Side-chain swaps in a minibinder for L-2-amino-thiazoline-4-carboxylic acid hydrolase

Our target is bacterial L-2-amino-thiazoline-4-carboxylic acid hydrolase: MRCGCFQGERLTTDAGTKSLKGLKKTLFTLPARMVFEMKILACTDDRLDIDFHYCPLVAAWQSQGATNERIAELCDIAMQGDRGIARSFGCKLELGETIANGYDKCEIRFKRLE

We start from this 77-residue minibinder: DEEEDEILRLLRLAVDGLLKAFTEKLGKNGSPHLVEIFKKFLVELRSRFSDPAELVALMPNFMFMIFADFAAEIRRQ

Predicted structure:
Amino acid sequence: MRCGCFQGERLTTDAGTKSLKGLKKTLFTLPARMVFEMKILACTDDRLDIDFHYCPLVAAWQSQGATNERIAELCDIAMQGDRGIARSFGCKLELGETIANGYDKCEIRFKRLE
Amino acid sequence: DEEEDEILRLLRLAVDGLLKAFTEKLGKNGSPHLVEIFKKFLVELRSRFSDPAELVALMPNFMFMIFADFAAEIRRQ
Repeated sequence: MRCGCFQGERLTTDAGTKSLKGLKKTLFTLPARMVFEMKILACTDDRLDIDFHYCPLVAAWQSQGATNERIAELCDIAMQGDRGIARSFGCKLELGETIANGYDKCEIRFKRLE
Repeated sequence: DEEEDEILRLLRLAVDGLLKAFTEKLGKNGSPHLVEIFKKFLVELRSRFSDPAELVALMPNFMFMIFADFAAEIRRQ
């Protein structure tokens, strides 16, 4: 909670807005989209839908023999930071399939809380 | 204690993997700047947060802010 609130406050200030279009511009920049192989499926005032087709964190952990259970645990903790960012933008973060759980992508969904 | 050391080791591995992916997919000239920014971030994070779980929670958010700084630098060029 603490770390996510800290990062979210900085991001809303940098974006100058709490809109999801601003979030996309400030967080999911072209370099980040290339590194994580992101696909933006939808970006409106009410939702931001992104698929991540590569996660270098998971890939590094797998290459060092971390168990799937450990990797899933670390990813869940990391997602708490992302949930804090979503909260700072007035959104809920919902997850679909994830690479950490053995799927070929992470389905990341920001949804306006209204 | 041993669990904390393991988490910190896995964090370092994740940062190394991220930097490797950055180099491979973005073609390199921004990599030294990102390496320095990541190193400064890790030093600051460890000085402010001793709990490895908090460090893990901060990694994705800080990574994206670093990429935003890099994207802004490319636009200036």

All structures and binding effects here are model predictions, so experiments might show something different.

We begin with the binder mutant Ala21Gly + Phe67Ala, and predicted binding is diminished. In the starting design, our first baseline, Ala21 in helix 1 rests on target Pro56, while Phe67 in helix 3 covers target Pro31, Ala32 and Val35. The variant cannot be placed reliably on the target. Both swaps remove nonpolar surface, and glycine can loosen a helix, so either could be responsible.

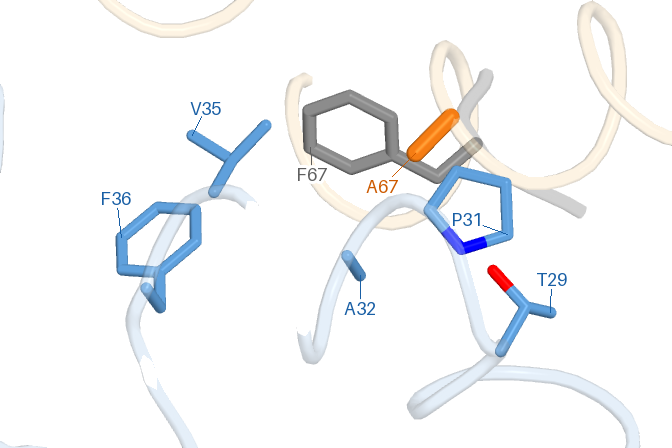
Phe67Ala, with the old side chain gray, the new one orange, and target residues including Pro31, Ala32 and Val35 blue. Throughout, dashed lines are the polar contacts of just the one model drawn; the text follows the consensus of the predictions, so the two can differ.

The predicted effect of Glu54Tyr + Ala71Pro on binding is negative. In helix 3, Glu54 has no lasting target contact, and Ala71 lies against target Thr29 and Pro31. Again no trustworthy bound arrangement emerges. Proline may disturb the helix, but we cannot separate the two swaps.

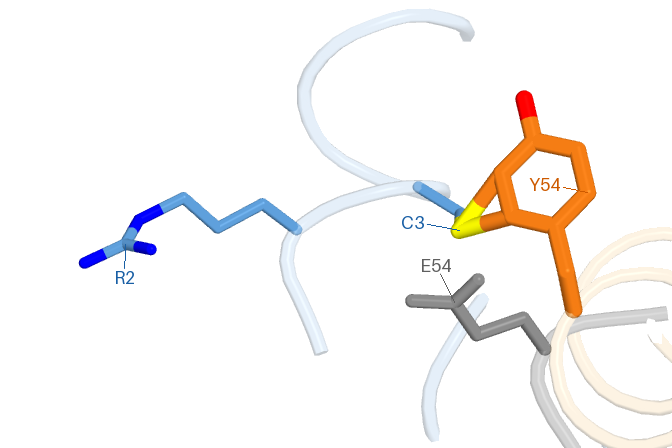
Glu54Tyr with target Arg2 and Cys3.

Next we assess Asn61Thr + Phe67Leu, which is predicted to bind far more strongly than the baseline. In helix 3, Thr61 keeps the asparagine's contacts with target Gln7 and Ile85, but hydrogen-bonds to target Asp82 instead of the Gly81 backbone. Leu67 covers the same nonpolar patch as the phenylalanine. The new hydrogen bond, a better fit for leucine, or both may explain the gain. We carry both swaps forward.

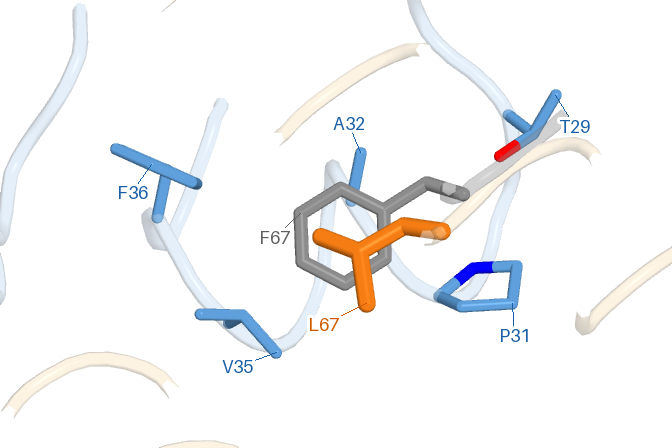
Phe67Leu with target Pro31, Ala32 and Val35.

In the modelled complex, Val56Leu is an affinity-enhancing change. This helix 3 valine touches target Leu74, Ile77 and Ala78, and the longer leucine also reaches Trp61, probably filling that hydrophobic surface better. Binder Lys25 and Ala57 gain hydrogen bonds to the target backbone at Val35 and Gly81, respectively. Leu56 joins the baseline.

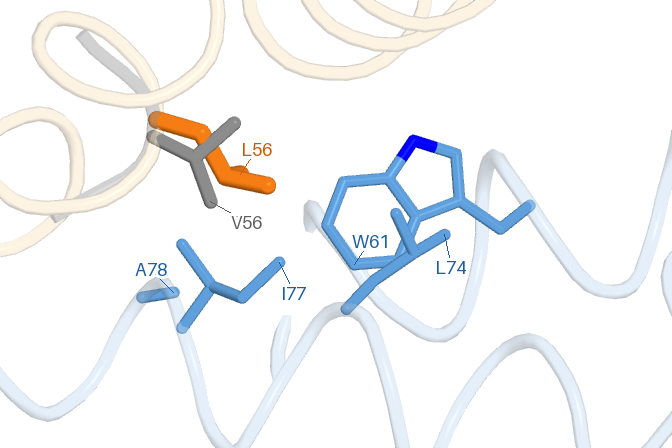
Val56Leu with target Trp61, Leu74, Ile77 and Ala78.

Following Lys25Ser + Leu67Phe, the binder is expected to hold the target far less tightly. Lys25 in helix 1 has that backbone hydrogen bond, lies along target Val35 and Tyr54, and forms a salt bridge with target Glu37. Serine is presumably too short for this work, while the other swap restores a bulky ring where Leu67 meets the patch around target Val35. With no dependable placement for the variant, we cannot apportion the loss.

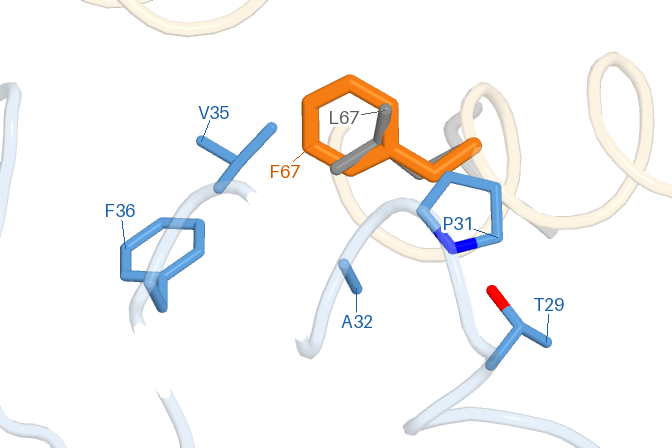
Leu67Phe with target Pro31, Ala32, Val35 and Phe36.

For Met65Leu, computed affinity stays about level. The helix 3 methionine lies against target Gln7 and Arg10, whereas leucine meets target Leu27. That looks like an even trade, and the baseline keeps methionine.

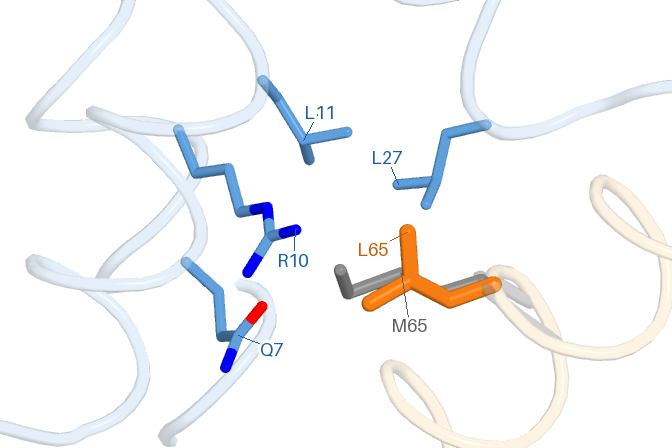
Met65Leu with target Gln7, Arg10 and Leu27.

With the mutant Leu10Phe, predicted binding is roughly preserved. In helix 1, both residues touch target Trp61 and Leu74 and hydrogen-bond to Trp61 through their backbone. The ring also reaches target Ala66 and Arg70, without evident benefit, so leucine stays.

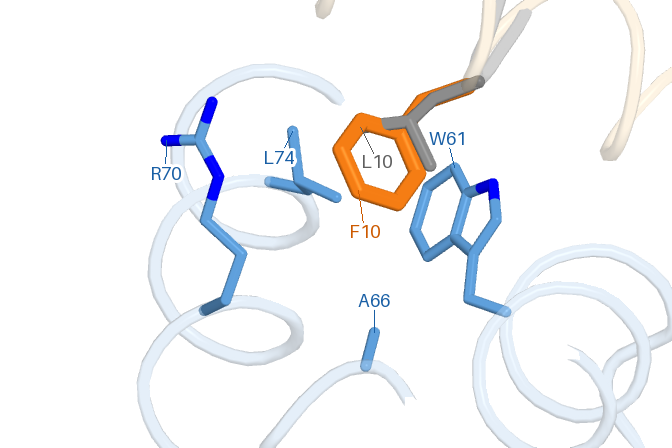
Leu10Phe with target Trp61, Ala66, Arg70 and Leu74.

The effect of Glu3Arg + Phe70Met on modelled binding is strongly negative. Glu3 in helix 1 pairs with target Arg70. Arginine finds a salt bridge to target Glu73, but brings its positive charge close to Arg70. In helix 3, Met70 still touches target Pro31, as the ring does, while binder Lys25 loses its hydrogen bond to target Val35. Repulsion is a plausible cause, though removing the ring may also matter.

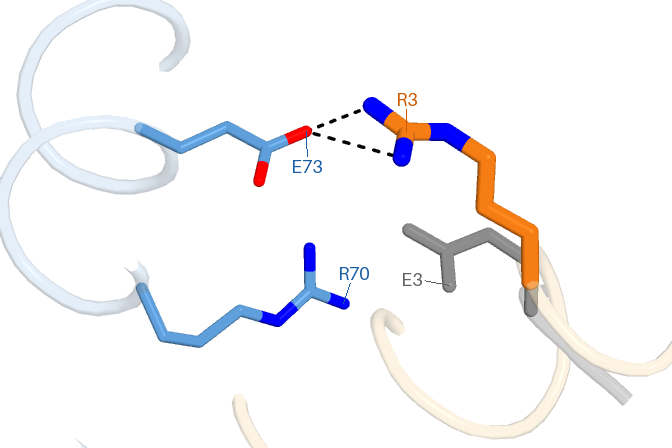
Glu3Arg with target Arg70 and Glu73.

When we assess Glu3Tyr, the variant is predicted to bind less strongly than the baseline. Tyrosine gives up the salt bridge to target Arg70 and only grazes target Ile77, and binder Lys25 again loses its hydrogen bond. Both replacements of Glu3 are consistent with a preference for negative charge here.

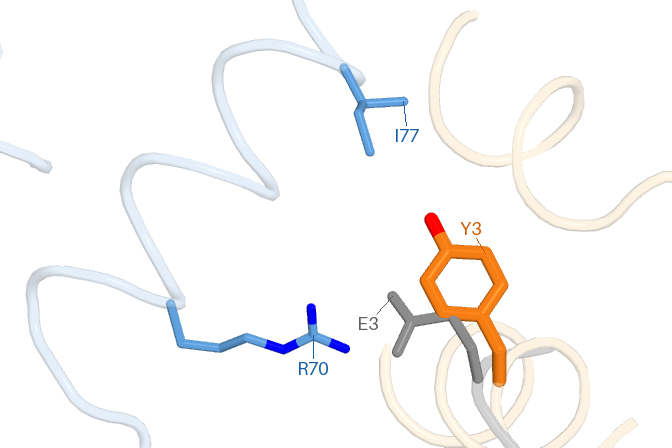
Glu3Tyr with target Arg70 and Ile77.

In the computed complex, Ala57Asn + Met65Gln is a sharply affinity-reducing change. Asn57 in helix 3 still hydrogen-bonds to the backbone of target Gly81, but lacks alanine's contact with target Ile77. Gln65 merely brushes target Arg10, Leu11 and Leu27, where methionine sits against Gln7 and Arg10. Binder Lys25 also loses its hydrogen bond. The polar replacements seem to pack poorly, though their separate costs are unknown.

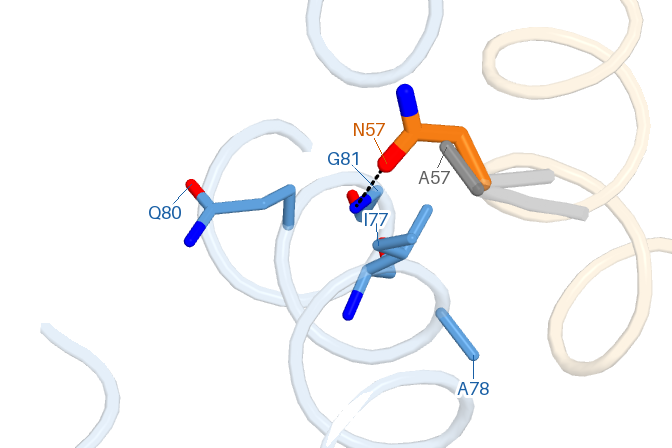
Ala57Asn with target Ile77 and Gly81.

Following Ile7Glu, the binder is predicted to bind much less tightly. Neither residue at this helix 1 position makes a persistent target contact, yet binder Glu3 loses its salt bridge and Lys25 its hydrogen bond. The effect appears indirect: perhaps isoleucine helps position the helix in a way that a charged side chain cannot.

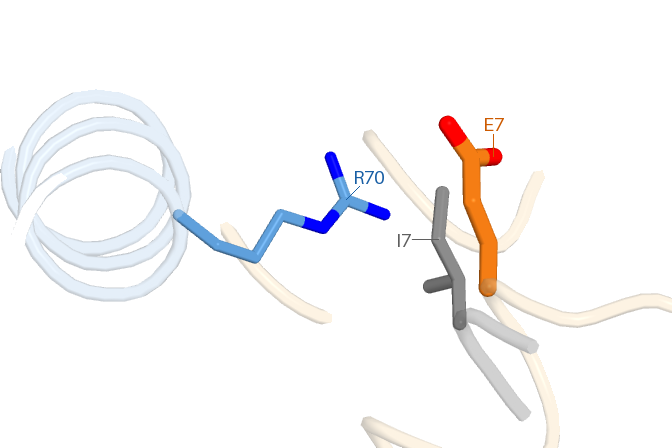
Ile7Glu with target Arg70.

For Phe70Asp, predicted affinity falls steeply. The phenylalanine rests on target Pro31, whereas aspartate finds no stable partner, and binder Lys25 loses some of its hold on target Val35 and Glu37. A short, charged side chain is probably a poor match for proline's nonpolar ring.

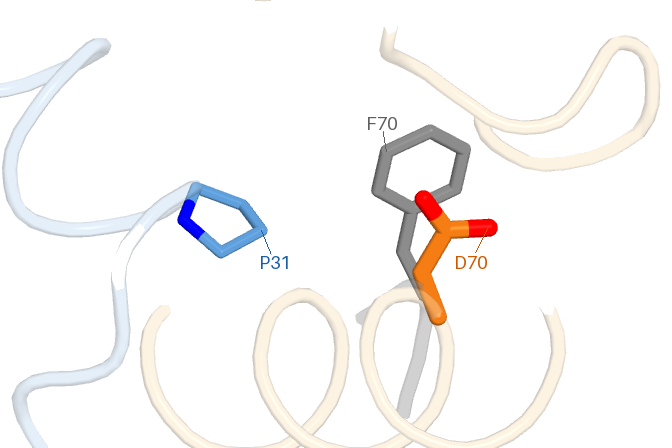
Phe70Asp with target Pro31.

With the mutant Leu58Glu, modelled binding is enhanced. Both side chains touch target Cys3 from helix 3, and a few contacts disappear elsewhere, including that of binder Phe49 with the same cysteine. The contacts do not explain this gain. Glu58 enters the baseline.

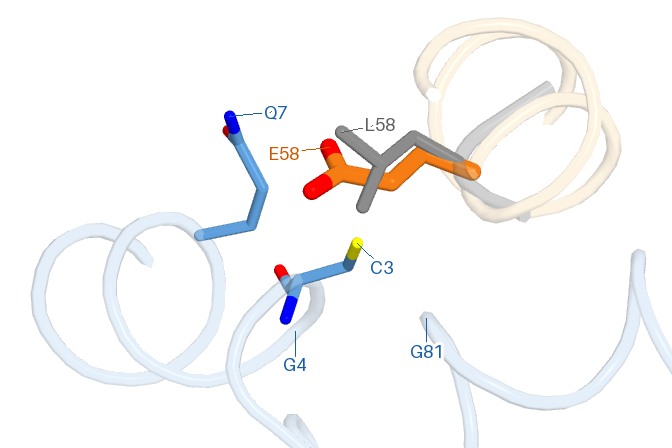
Leu58Glu with target Cys3, Gly4, Gln7 and Gly81.

The computed effect of Ala21Arg + Leu26Phe on binding is negative. Arg21 trades alanine's contact with target Pro56 for a salt bridge to Glu37, a hydrogen bond to the Val35 backbone and contact with Tyr54. Meanwhile binder Lys25 comes away from target Val35 and Tyr54. Phe26, also in helix 1, touches target Pro31 and Met34 just as leucine does. Either swap could be displacing the lysine.

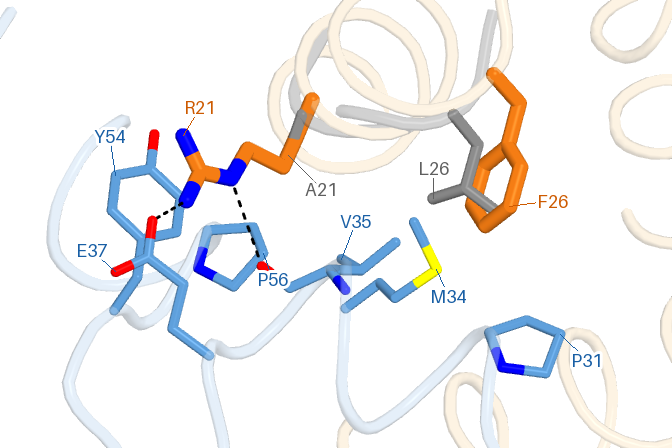
Ala21Arg + Leu26Phe with target Pro31, Met34, Val35, Glu37, Tyr54 and Pro56.

We now assess Ala53Arg, which is expected to bind less strongly than the baseline. Ala53 in helix 3 has no consistent target contact at this stage, and arginine only skims target Ile77. Binder Leu56 gains contacts, but Ala21 leaves target Pro56 and Met59 leaves target Leu57. No clear cause stands out.

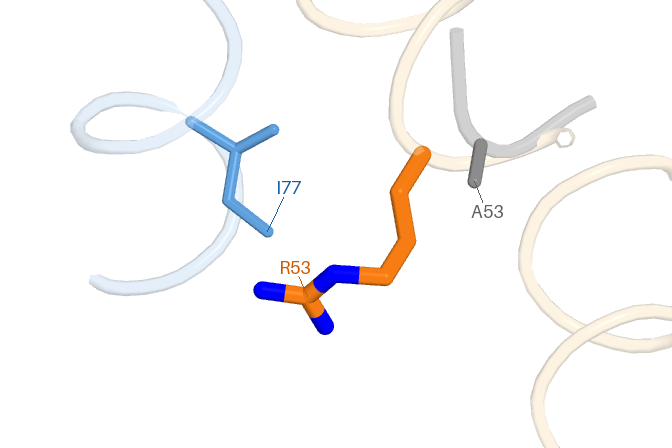
Ala53Arg with target Ile77.

In the predicted complex, Leu26Phe alone is an affinity-reducing change. The ring keeps target Pro31 and Met34 as partners, but binder Lys25 shifts from target Val35 and Tyr54 to Met34. Extra bulk apparently disturbs the neighbouring lysine even without Arg21.

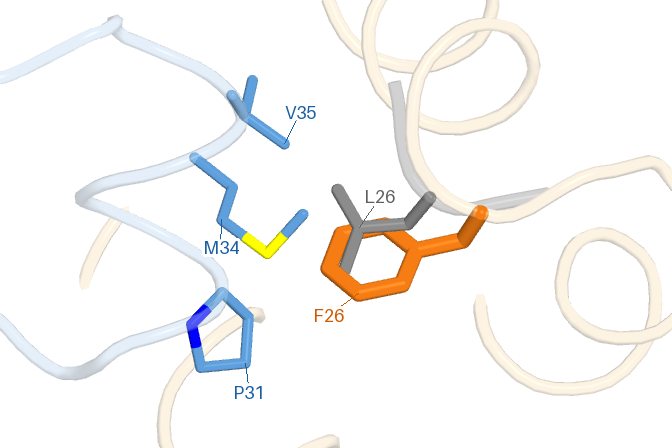
Leu26Phe with target Pro31, Met34 and Val35.

Following Leu10Phe, now on the baseline containing Glu58, the binder is modelled to bind less tightly. The ring again adds target Ala66 and Arg70. Despite some gains elsewhere, binder Ala21, Met59 and Met63 lose target Pro56, Leu57 and Phe36, respectively. This swap is neutral in one background and unfavorable in another, which suggests that its cost depends on how the rest of the binder settles.

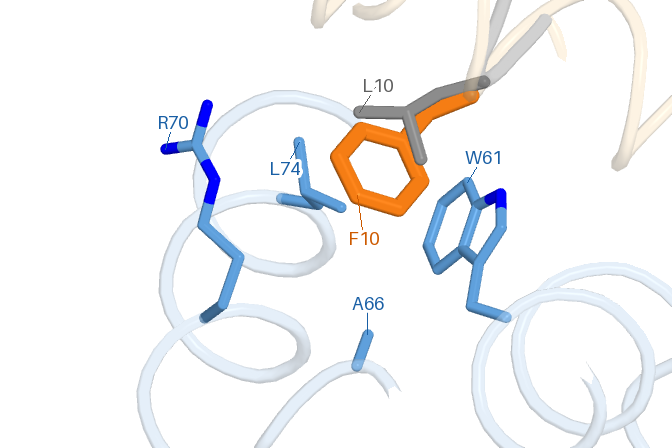
Leu10Phe with target Trp61, Ala66, Arg70 and Leu74.

For Ala21Arg alone, computed affinity falls. Arginine again leaves target Pro56 to engage Val35, Glu37 and Tyr54, and binder Lys25 loses its packing against Val35 and Tyr54. The new salt bridge looks attractive, but the two positive side chains probably compete for one site.

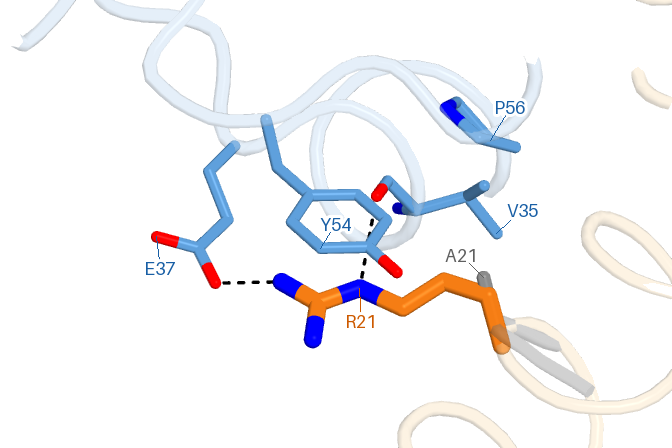
Ala21Arg with target Val35, Glu37, Tyr54 and Pro56.

The best design overall, predicted to bind far more strongly than the start, carries Val56Leu + Leu58Glu + Asn61Thr + Phe67Leu: DEEEDEILRLLRLAVDGLLKAFTEKLGKNGSPHLVEIFKKFLVELRSRFSDPAELLAEMPTFMFMILADFAAEIRRQ

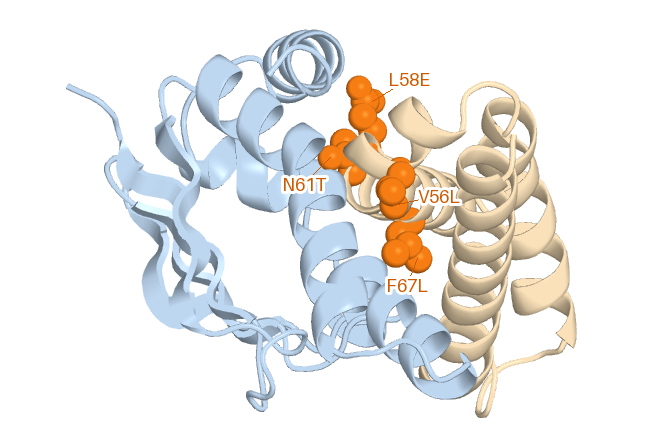
The whole final complex, with the target pale blue, the binder pale orange, and side chains that differ from the start as orange spheres.

So what does this target want? The predictions favor a largely hydrophobic face across binder helices 1 and 3. Leu10 and Leu56 meet target Trp61, Phe64 sits among target Leu27, Phe28, Phe36, Met38 and Phe52, and Leu26, Leu67 and Phe70 gather around target Pro31. They also favor well-placed polar groups: Lys25 against target Glu37, and Thr61 against target Asp82, although Thr61 shares its credit with Leu67. Glutamate is preferred at binder position 3, probably for target Arg70, and at 58 for reasons that remain unclear.

The same predictions argue against acidic replacements for binder Ile7 or Phe70, arginine at 53, and larger side chains at 21 or 26 that unsettle Lys25. Paired swaps also cast doubt on polar residues at 57 and 65 and on glycine or proline within the helices. And extra bulk needs the right place: leucine improves on valine at 56, while phenylalanine at 10 adds contacts without improving predicted binding.